The target is a DUF4926 domain-containing protein from Cyanophyceae: MKVKLYDQIQTLVDVSSDFNDRPIPSGTIGTIVECYTHPEEGYAVDLRIANPALIGEATYENVILQPEQFIVIPQPAKIIAS

The starting antibody Fv, numbered sequentially along each chain, is: VH: QVQLQQSGAELVKPGASVKLSCKASGYSFTNSNLYWVKQRPGQGLEWIGEIIPLLGTINFNEKFKSKATLTVDKSSSTAYMQLSSLTSEDSAVYYCTRRRNEDYWGQGTLVTVSA VL: DIQMTQSPASLSVSVGETVTITCRASENIYGKLAWYQQKQGKSPQLLVYAASNLADGVPSRFSGSGSGTQYSLKINSLQSEDFGSYYCQHYSSKSRTFGGGTKLEIK

Structure prediction before any mutation:
Amino acid sequence: MKVKLYDQIQTLVDVSSDFNDRPIPSGTIGTIVECYTHPEEGYAVDLRIANPALIGEATYENVILQPEQFIVIPQPAKIIAS
Amino acid sequence: QVQLQQSGAELVKPGASVKLSCKASGYSFTNSNLYWVKQRPGQGLEWIGEIIPLLGTINFNEKFKSKATLTVDKSSSTAYMQLSSLTSEDSAVYYCTRRRNEDYWGQGTLVTVSA
Amino acid sequence: DIQMTQSPASLSVSVGETVTITCRASENIYGKLAWYQQKQGKSPQLLVYAASNLADGVPSRFSGSGSGTQYSLKINSLQSEDFGSYYCQHYSSKSRTFGGGTKLEIK
């Protein structure tokens, strides 16, 4: 599989929204929340959608992506749990 | 523009099976989840399960795992739900849906199970 | 599965009043909650998604709020067309769960 649970990703395509007519634009940041391998490889991703009415606020929309529709954002080294 | 057109009402006998259809148009069928919802007369909404047409993945409400079978035909943008071993508890309106506004809900299919 | 407890089950109010309908989830759902309105004989219509975002075309007298396990739908200045049933729904990658519904009746 290309990615693992909780990886951060950035979309490479516009994605249809379940909630309105505005597409979720390419370049949107998201988090992998489910990995599917069979019958086809795919991922459920929580995409972070900035709230245009409130700076710093975001909503999240779960979408299904194929591996070629995003890139994994490198994660910094883990900080050991306190 | 978005439409989910469901098959017509069914009157069936206990113990039989029924296959309901939901034809989608006006959106990217393969790239969205399609869900099925049950509503018994005078009662609330109950999620049955979903299918991810792009991947073929199916997720069920545990209650419906042995009752329903979900399939799709990607070439005709049509989802199907087969309900098996019907009882009076299965008499309900069944919706297919892709969540947005009423244009993204099917009109519902009434299934009546009657001896 | 996550359980959604919606209250009240029914409510009888006058036009012009303000109403609040609540949903409690059995665990944190991180704002992944929608509100639906259903008129008799019709399919449900989305009102609110992601706890607080109004769906397109929904009047501003509707608002959603909440976080964690507690969520509310508020209807200010109730109109006669607002009667019907209201459902909260939790959604995730694995499941969808509706609350039991609230029947809103106009006095």

Every structure and every effect on binding described here comes from a computational prediction, not from a measurement.

What happens with VH Leu54→Ile / VL Lys32→Leu? Predicted binding stays about the same, so the starting design remains the template, the best design so far. In CDR-H2, VH Ile54 rests against target Gln66 as leucine did. In CDR-L1, VL Leu32 gives up lysine's salt bridge to target Asp46 and only grazes target Tyr6 and Val33. That bridge may be dispensable, or a new hydrogen bond from VH Arg99 to the backbone of target Asn62 may offset its loss.

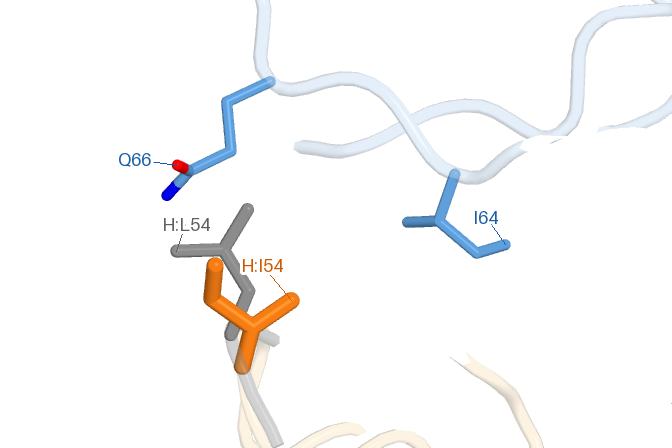
VH Leu54→Ile is shown near target Ile64 and Gln66, with the old side chain gray, the new one orange and target residues blue. Throughout, dashed lines are the polar contacts of just the one model drawn; the text follows the consensus of the predictions, so the two can differ.

How does VH Asn33→Thr / VH Leu54→Ile fare? It scores level with the template and is set aside. VH position 33, in CDR-H1, only brushes target Ile64 with either small polar side chain, and VH position 54 still leans on target Gln66.

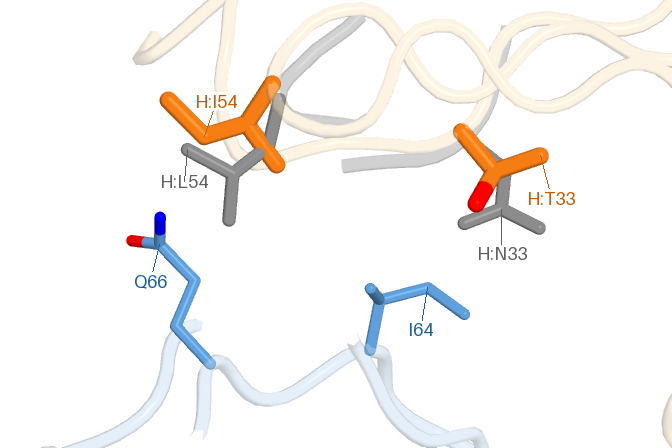
VH Leu54→Ile and VH Asn33→Thr appear with target Ile64 and Gln66.

What about VH Thr57→Leu / VL Tyr49→Arg? This pair is predicted to diminish binding and is dropped. In the template, VH Thr57 in CDR-H2 touches target Tyr36, while the framework residue VL Tyr49 lies against target Phe19 and hydrogen-bonds to target Asn20. The variant cannot be placed reliably, so its contacts are unknown. Losing an aromatic partner for target Phe19 is a plausible cost, but either mutation could be responsible.

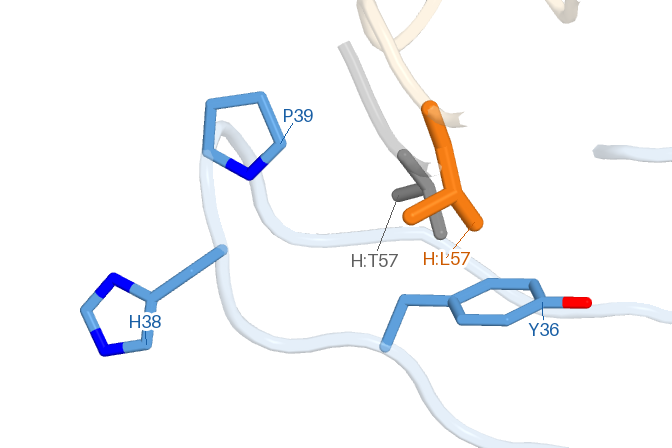
VH Thr57→Leu is drawn beside target Tyr36, His38 and Pro39.

Where does VH Leu54→Met / VH Asn59→Val land? It comes out about even in the prediction, and the template stays. Both CDR-H2 positions keep their roles: VH Met54 meets target Gln66, and VH Val59 skims target Tyr36. Elsewhere, VH Leu55 reaches target Gln66, and VH Tyr35 and Tyr104 gain hydrogen bonds to target Asp18 and Asp21, respectively. Extra modelled contacts do not always mean a better result.

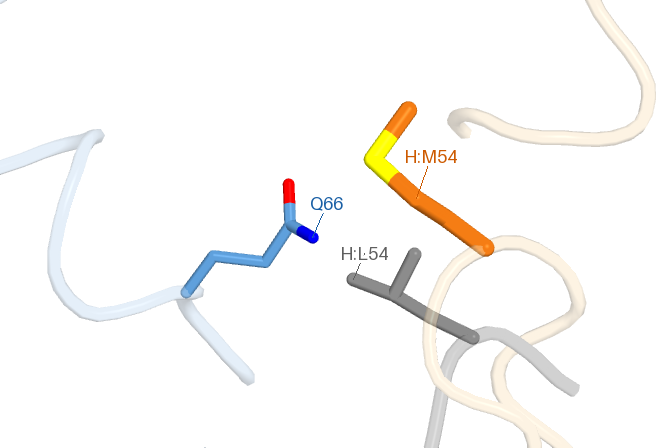
VH Leu54→Met is shown with target Gln66.

What does VH Ile52→Leu / VH Arg100→Tyr / VL Asp56→Glu do? It scores below the template and is not kept. VH Ile52 in CDR-H2 normally fits against target Tyr36 and Ile64. VH Arg100 in CDR-H3 lies along target Asp18 and Phe19, sharing a backbone hydrogen bond with the aspartate. VL Asp56 in CDR-L2 sits near the like-charged target Asp21, and glutamate keeps that negative charge. Removing a positive charge beside target Asp18 could hurt, but the variant's pose is too uncertain to tell.

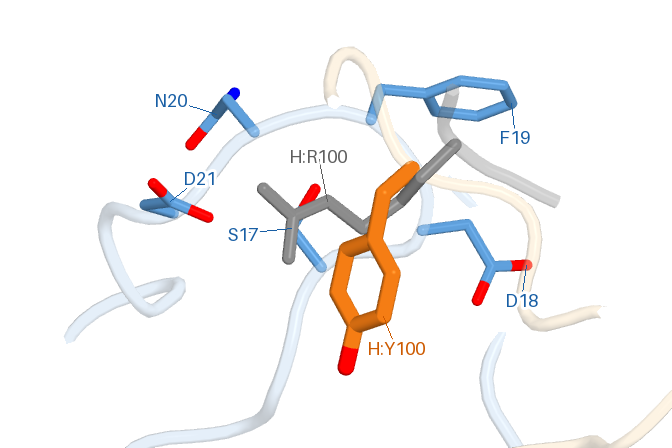
VH Arg100→Tyr appears alongside target Ser17, Asp18, Phe19, Asn20 and Asp21.

How does VH Leu54→Ile / VL Ser93→Val compare? Predicted binding is essentially unchanged, and so is the template. VH Ile54 again keeps the contact with target Gln66. In CDR-L3, VL Ser93 grazes target Glu34 and Asn62, while valine grazes only the latter, perhaps because it is too short to reach further. A new hydrogen bond from VH Asn59 to target Tyr36 brings no evident advantage.

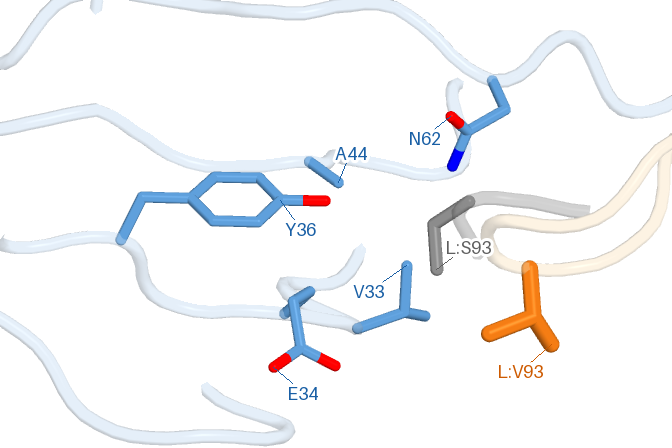
VL Ser93→Val is drawn with target Val33, Glu34, Tyr36, Ala44 and Asn62.

What comes of VL Tyr49→Trp / VL Ser93→Trp? The pair roughly ties with the template and is not carried forward. VL Trp93 spreads across target Val33, Glu34, Ala44 and Asn62, a strand surface that serine hardly reaches. VL Trp49 still meets target Phe19 but lacks tyrosine's hydrogen bond to target Asn20. A gain at one site may cancel a loss at the other.

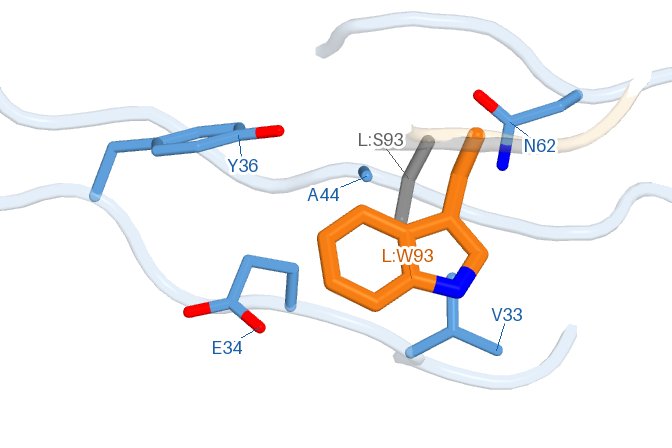
VL Ser93→Trp is shown among target Val33, Glu34, Tyr36, Ala44 and Asn62.

And VH Asn33→Phe / VH Leu55→Tyr / VH Arg100→Asp? This variant comes out far behind in the prediction and is discarded. In the template, VH Asn33 only brushes target Ile64, but VH Leu55 in CDR-H2 nestles among target Tyr36, Glu40, Gly42 and Ile64, with a backbone hydrogen bond to the glutamate. The new rings may crowd this area, and VH Asp100 would bring a negative charge toward target Asp18. Without a dependable pose, both explanations remain guesses.

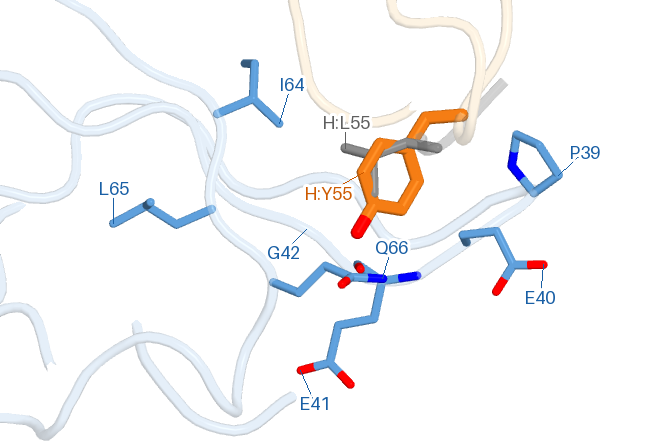
VH Leu55→Tyr is laid onto the template's pose near target Glu40, Gly42, Ile64 and Gln66.

What is the effect of VH Tyr35→Lys / VL Asp56→Tyr? It is predicted to diminish binding, so the template holds. VH Tyr35 in CDR-H1 has no consistent target contact, and replacing VL Asp56 should ease any repulsion from target Asp21. The old contacts therefore do not explain the loss, and the variant yields no trustworthy new ones.

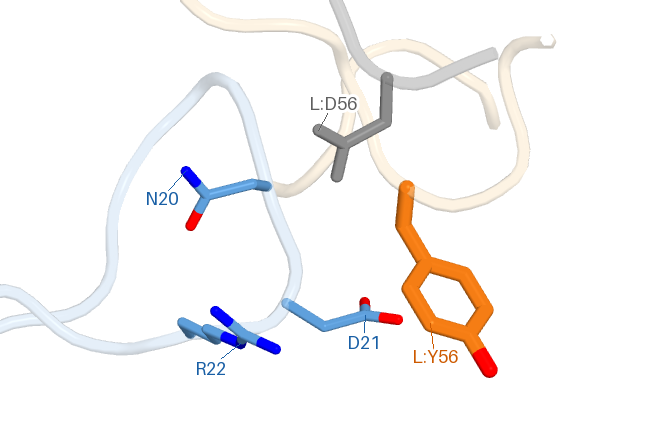
VL Asp56→Tyr appears with target Asn20, Asp21 and Arg22.

How does VH Thr57→Val / VL Ser93→Phe turn out? It scores above the template and takes its place. VH Val57 keeps threonine's contact with target Tyr36 while trading a hydroxyl for a methyl group. VL Phe93 covers target Val33, Glu34, Ala44 and Asn62, and a flat ring is a natural way to bury such a strand surface. Tryptophan reached the same residues in a trial with no net gain, though its partner mutation differed, so the credit here belongs to the pair.

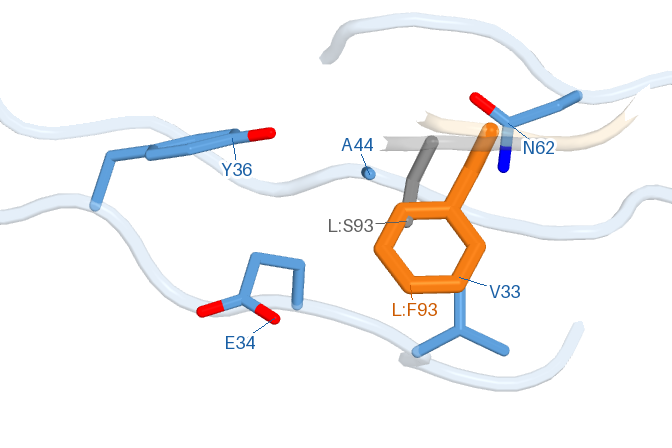
VL Ser93→Phe is drawn against target Val33, Glu34, Tyr36, Ala44 and Asn62.

What follows from VH Asn101→Gly / VL Asn53→Ile? The pair is predicted to boost binding, and both mutations join the template. In CDR-L2, VL Asn53 only skims target Asn51 and Thr59, whereas isoleucine settles against target Leu54, matching one hydrophobic side chain with another. VH position 101 in CDR-H3 has no lasting target contact before or after, so any contribution from glycine is probably indirect, perhaps through loop shape.

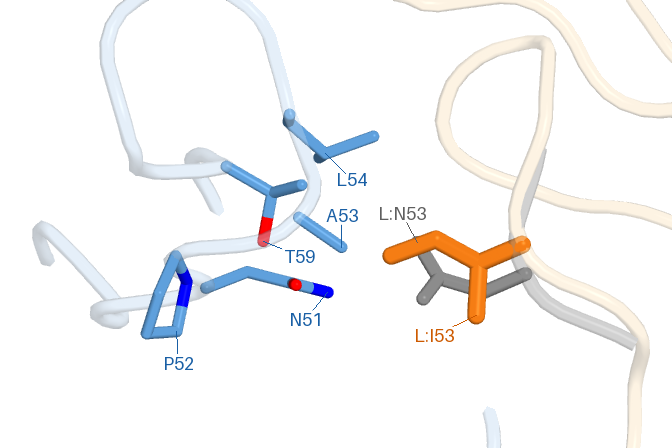
VL Asn53→Ile is shown near target Asn51, Leu54 and Thr59.

Where does VH Leu54→Ile / VL Arg96→Tyr stand? It comes out ahead in the prediction and becomes the template. VH Ile54 now touches target Ile64 as well as Gln66. In CDR-L3, VL Tyr96 loses arginine's faint contact with target Asp18 and makes no steady one of its own. Elsewhere, VH Arg100 gains a salt bridge to target Asp21 and a hydrogen bond to the backbone of target Asn20, and VL Phe93 reaches target Tyr36 as VH Ile52 lets go of it. Earlier trials containing VH Ile54 were neutral, which suggests that the gain depends on VL Tyr96 or on the changed template.

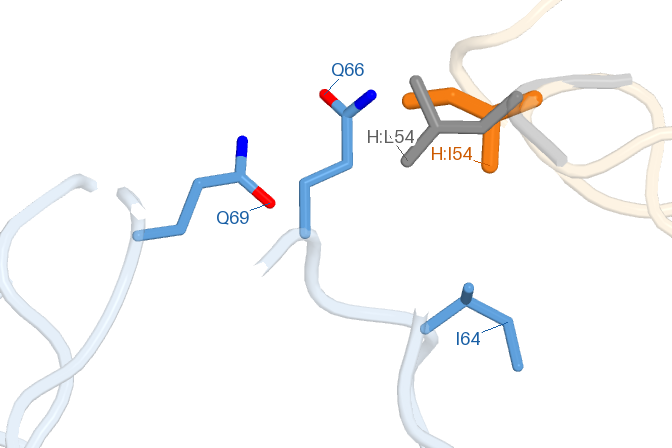
VH Leu54→Ile appears beside target Ile64, Gln66 and Gln69.

What happens with VH Pro53→Ile / VL Tyr30→Lys / VL Lys32→Leu? The trio scores above the template and is carried forward. VL position 32 exchanges its salt bridge to target Asp46 for hydrophobic contact with the ring of target Tyr60, and VH Ile52 regains target Tyr36. VH position 53 in CDR-H2 and VL position 30 in CDR-L1 have no steady target contact in either form. VL Leu32 did not engage target Tyr60 in the first trial, so its usefulness may depend on its surroundings.

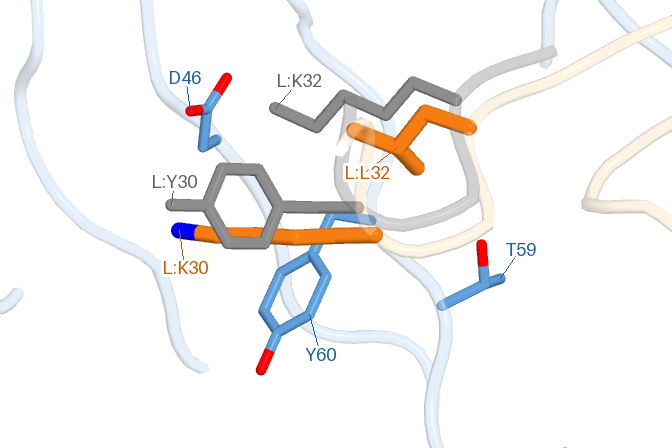
VL Lys32→Leu and VL Tyr30→Lys are drawn with target Asp46, Thr59 and Tyr60.

How about VH Gly56→Ala / VL Tyr91→Ala? This is predicted to diminish binding sharply, and neither mutation is kept. In CDR-H2, VH Ala56 presses on target Pro39, which glycine only grazed. In CDR-L3, VL Ala91 loses tyrosine's contact with target Phe19. VL Ile53 also leaves target Leu54, VL Phe93 leaves target Val33, and a salt bridge that the template now has between VL Asp56 and target Arg22 breaks. New links from VH Gly101 to target Asp18, and from VL Lys30 to target Asp46 and Tyr60, do not compensate. The missing ring is a likely cause, though losing glycine's backbone freedom may matter too.

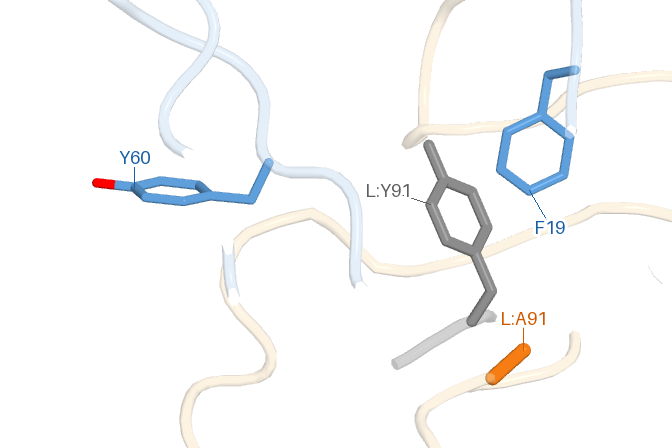
VL Tyr91→Ala is shown with target Phe19 and Tyr60.

What does VH Gly56→Asn / VL Phe93→Val do? It scores far below the template and is dropped. VH Asn56 makes fuller contact with target Pro39, but VL Val93 gives up the whole patch of target Val33, Glu34, Tyr36, Ala44 and Asn62. Neighboring VL Lys94 also loses its salt bridge to target Glu34. Valine again looks too short for this site, although this trial also replaces VH Gly56, so the effects cannot be separated.

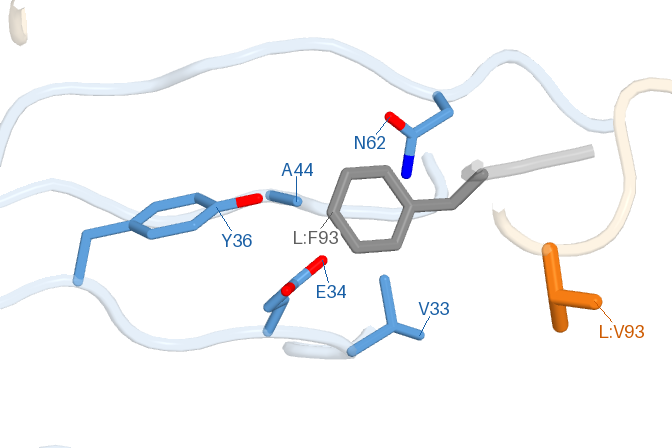
VL Phe93→Val appears among target Val33, Glu34, Tyr36, Ala44 and Asn62.

How does VH Leu55→Phe / VH Arg99→Ser fare? It comes out far behind in the prediction, leaving the template as it is. There, VH Leu55 fits among target Tyr36, Glu40, Gly42 and Ile64, and VH Arg99 in CDR-H3 lies against target Asp18. No reliable pose emerges for the variant. Both trials with a ring at VH position 55 do badly, suggesting limited room, but both also remove an arginine near target Asp18.

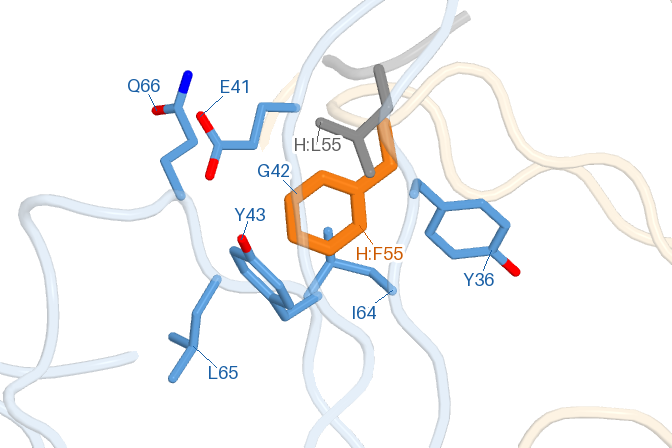
VH Leu55→Phe is laid onto the template's pose beside target Tyr36, Gly42, Ile64 and Gln66.

The best design overall is the template formed by VH Pro53→Ile / VL Tyr30→Lys / VL Lys32→Leu, which also carries VH Ile54, Val57 and Gly101 and VL Ile53, Phe93 and Tyr96. It scores far above the starting design, and its interface is predicted with confidence.

Its sequence is: VH: QVQLQQSGAELVKPGASVKLSCKASGYSFTNSNLYWVKQRPGQGLEWIGEIIIILGVINFNEKFKSKATLTVDKSSSTAYMQLSSLTSEDSAVYYCTRRRGEDYWGQGTLVTVSA VL: DIQMTQSPASLSVSVGETVTITCRASENIKGLLAWYQQKQGKSPQLLVYAASILADGVPSRFSGSGSGTQYSLKINSLQSEDFGSYYCQHYSFKSYTFGGGTKLEIK

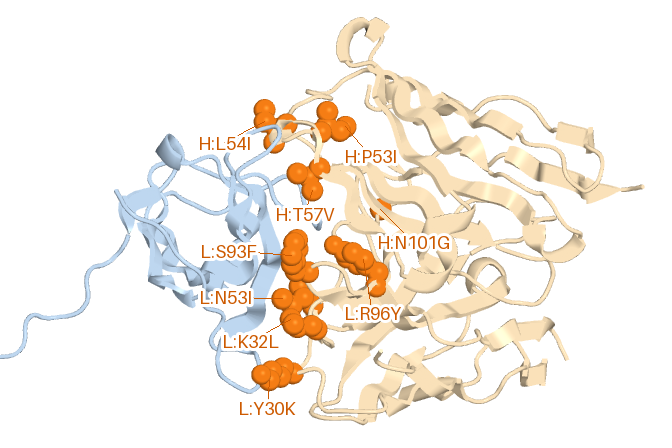
The whole final complex shows the target in pale blue and the binder in pale orange, with side chains that differ from the start as orange spheres.

So what does this target want from a binder? The predictions favor hydrophobic cover for its strands. Phenylalanine at VL position 93 spans the patch around target Val33, Ala44 and Asn62, with VL Lys94 pairing with target Glu34 beside it. Aliphatic side chains at VH positions 52, 55 and 57 gather around target Tyr36 and Ile64, while VH position 54 appears to accept leucine, isoleucine or methionine against target Gln66. VL Leu32 and Ile53 extend the nonpolar contact to target Tyr60 and Leu54.

At the target loop from Asp18 to Arg22, the predictions favor rings and complementary charges: VL Tyr49 and Tyr91, helped by VL Leu46, around target Phe19; VH Arg99 and Arg100 beside target Asp18; and VL Asp56 opposite target Arg22.

Because the mutations came in groups, the warnings are inferences. The predictions argue against stripping the rings from VL positions 49, 91 and 93, removing either of those CDR-H3 arginines, replacing VH Gly56, or putting an aromatic side chain in place of VH Leu55.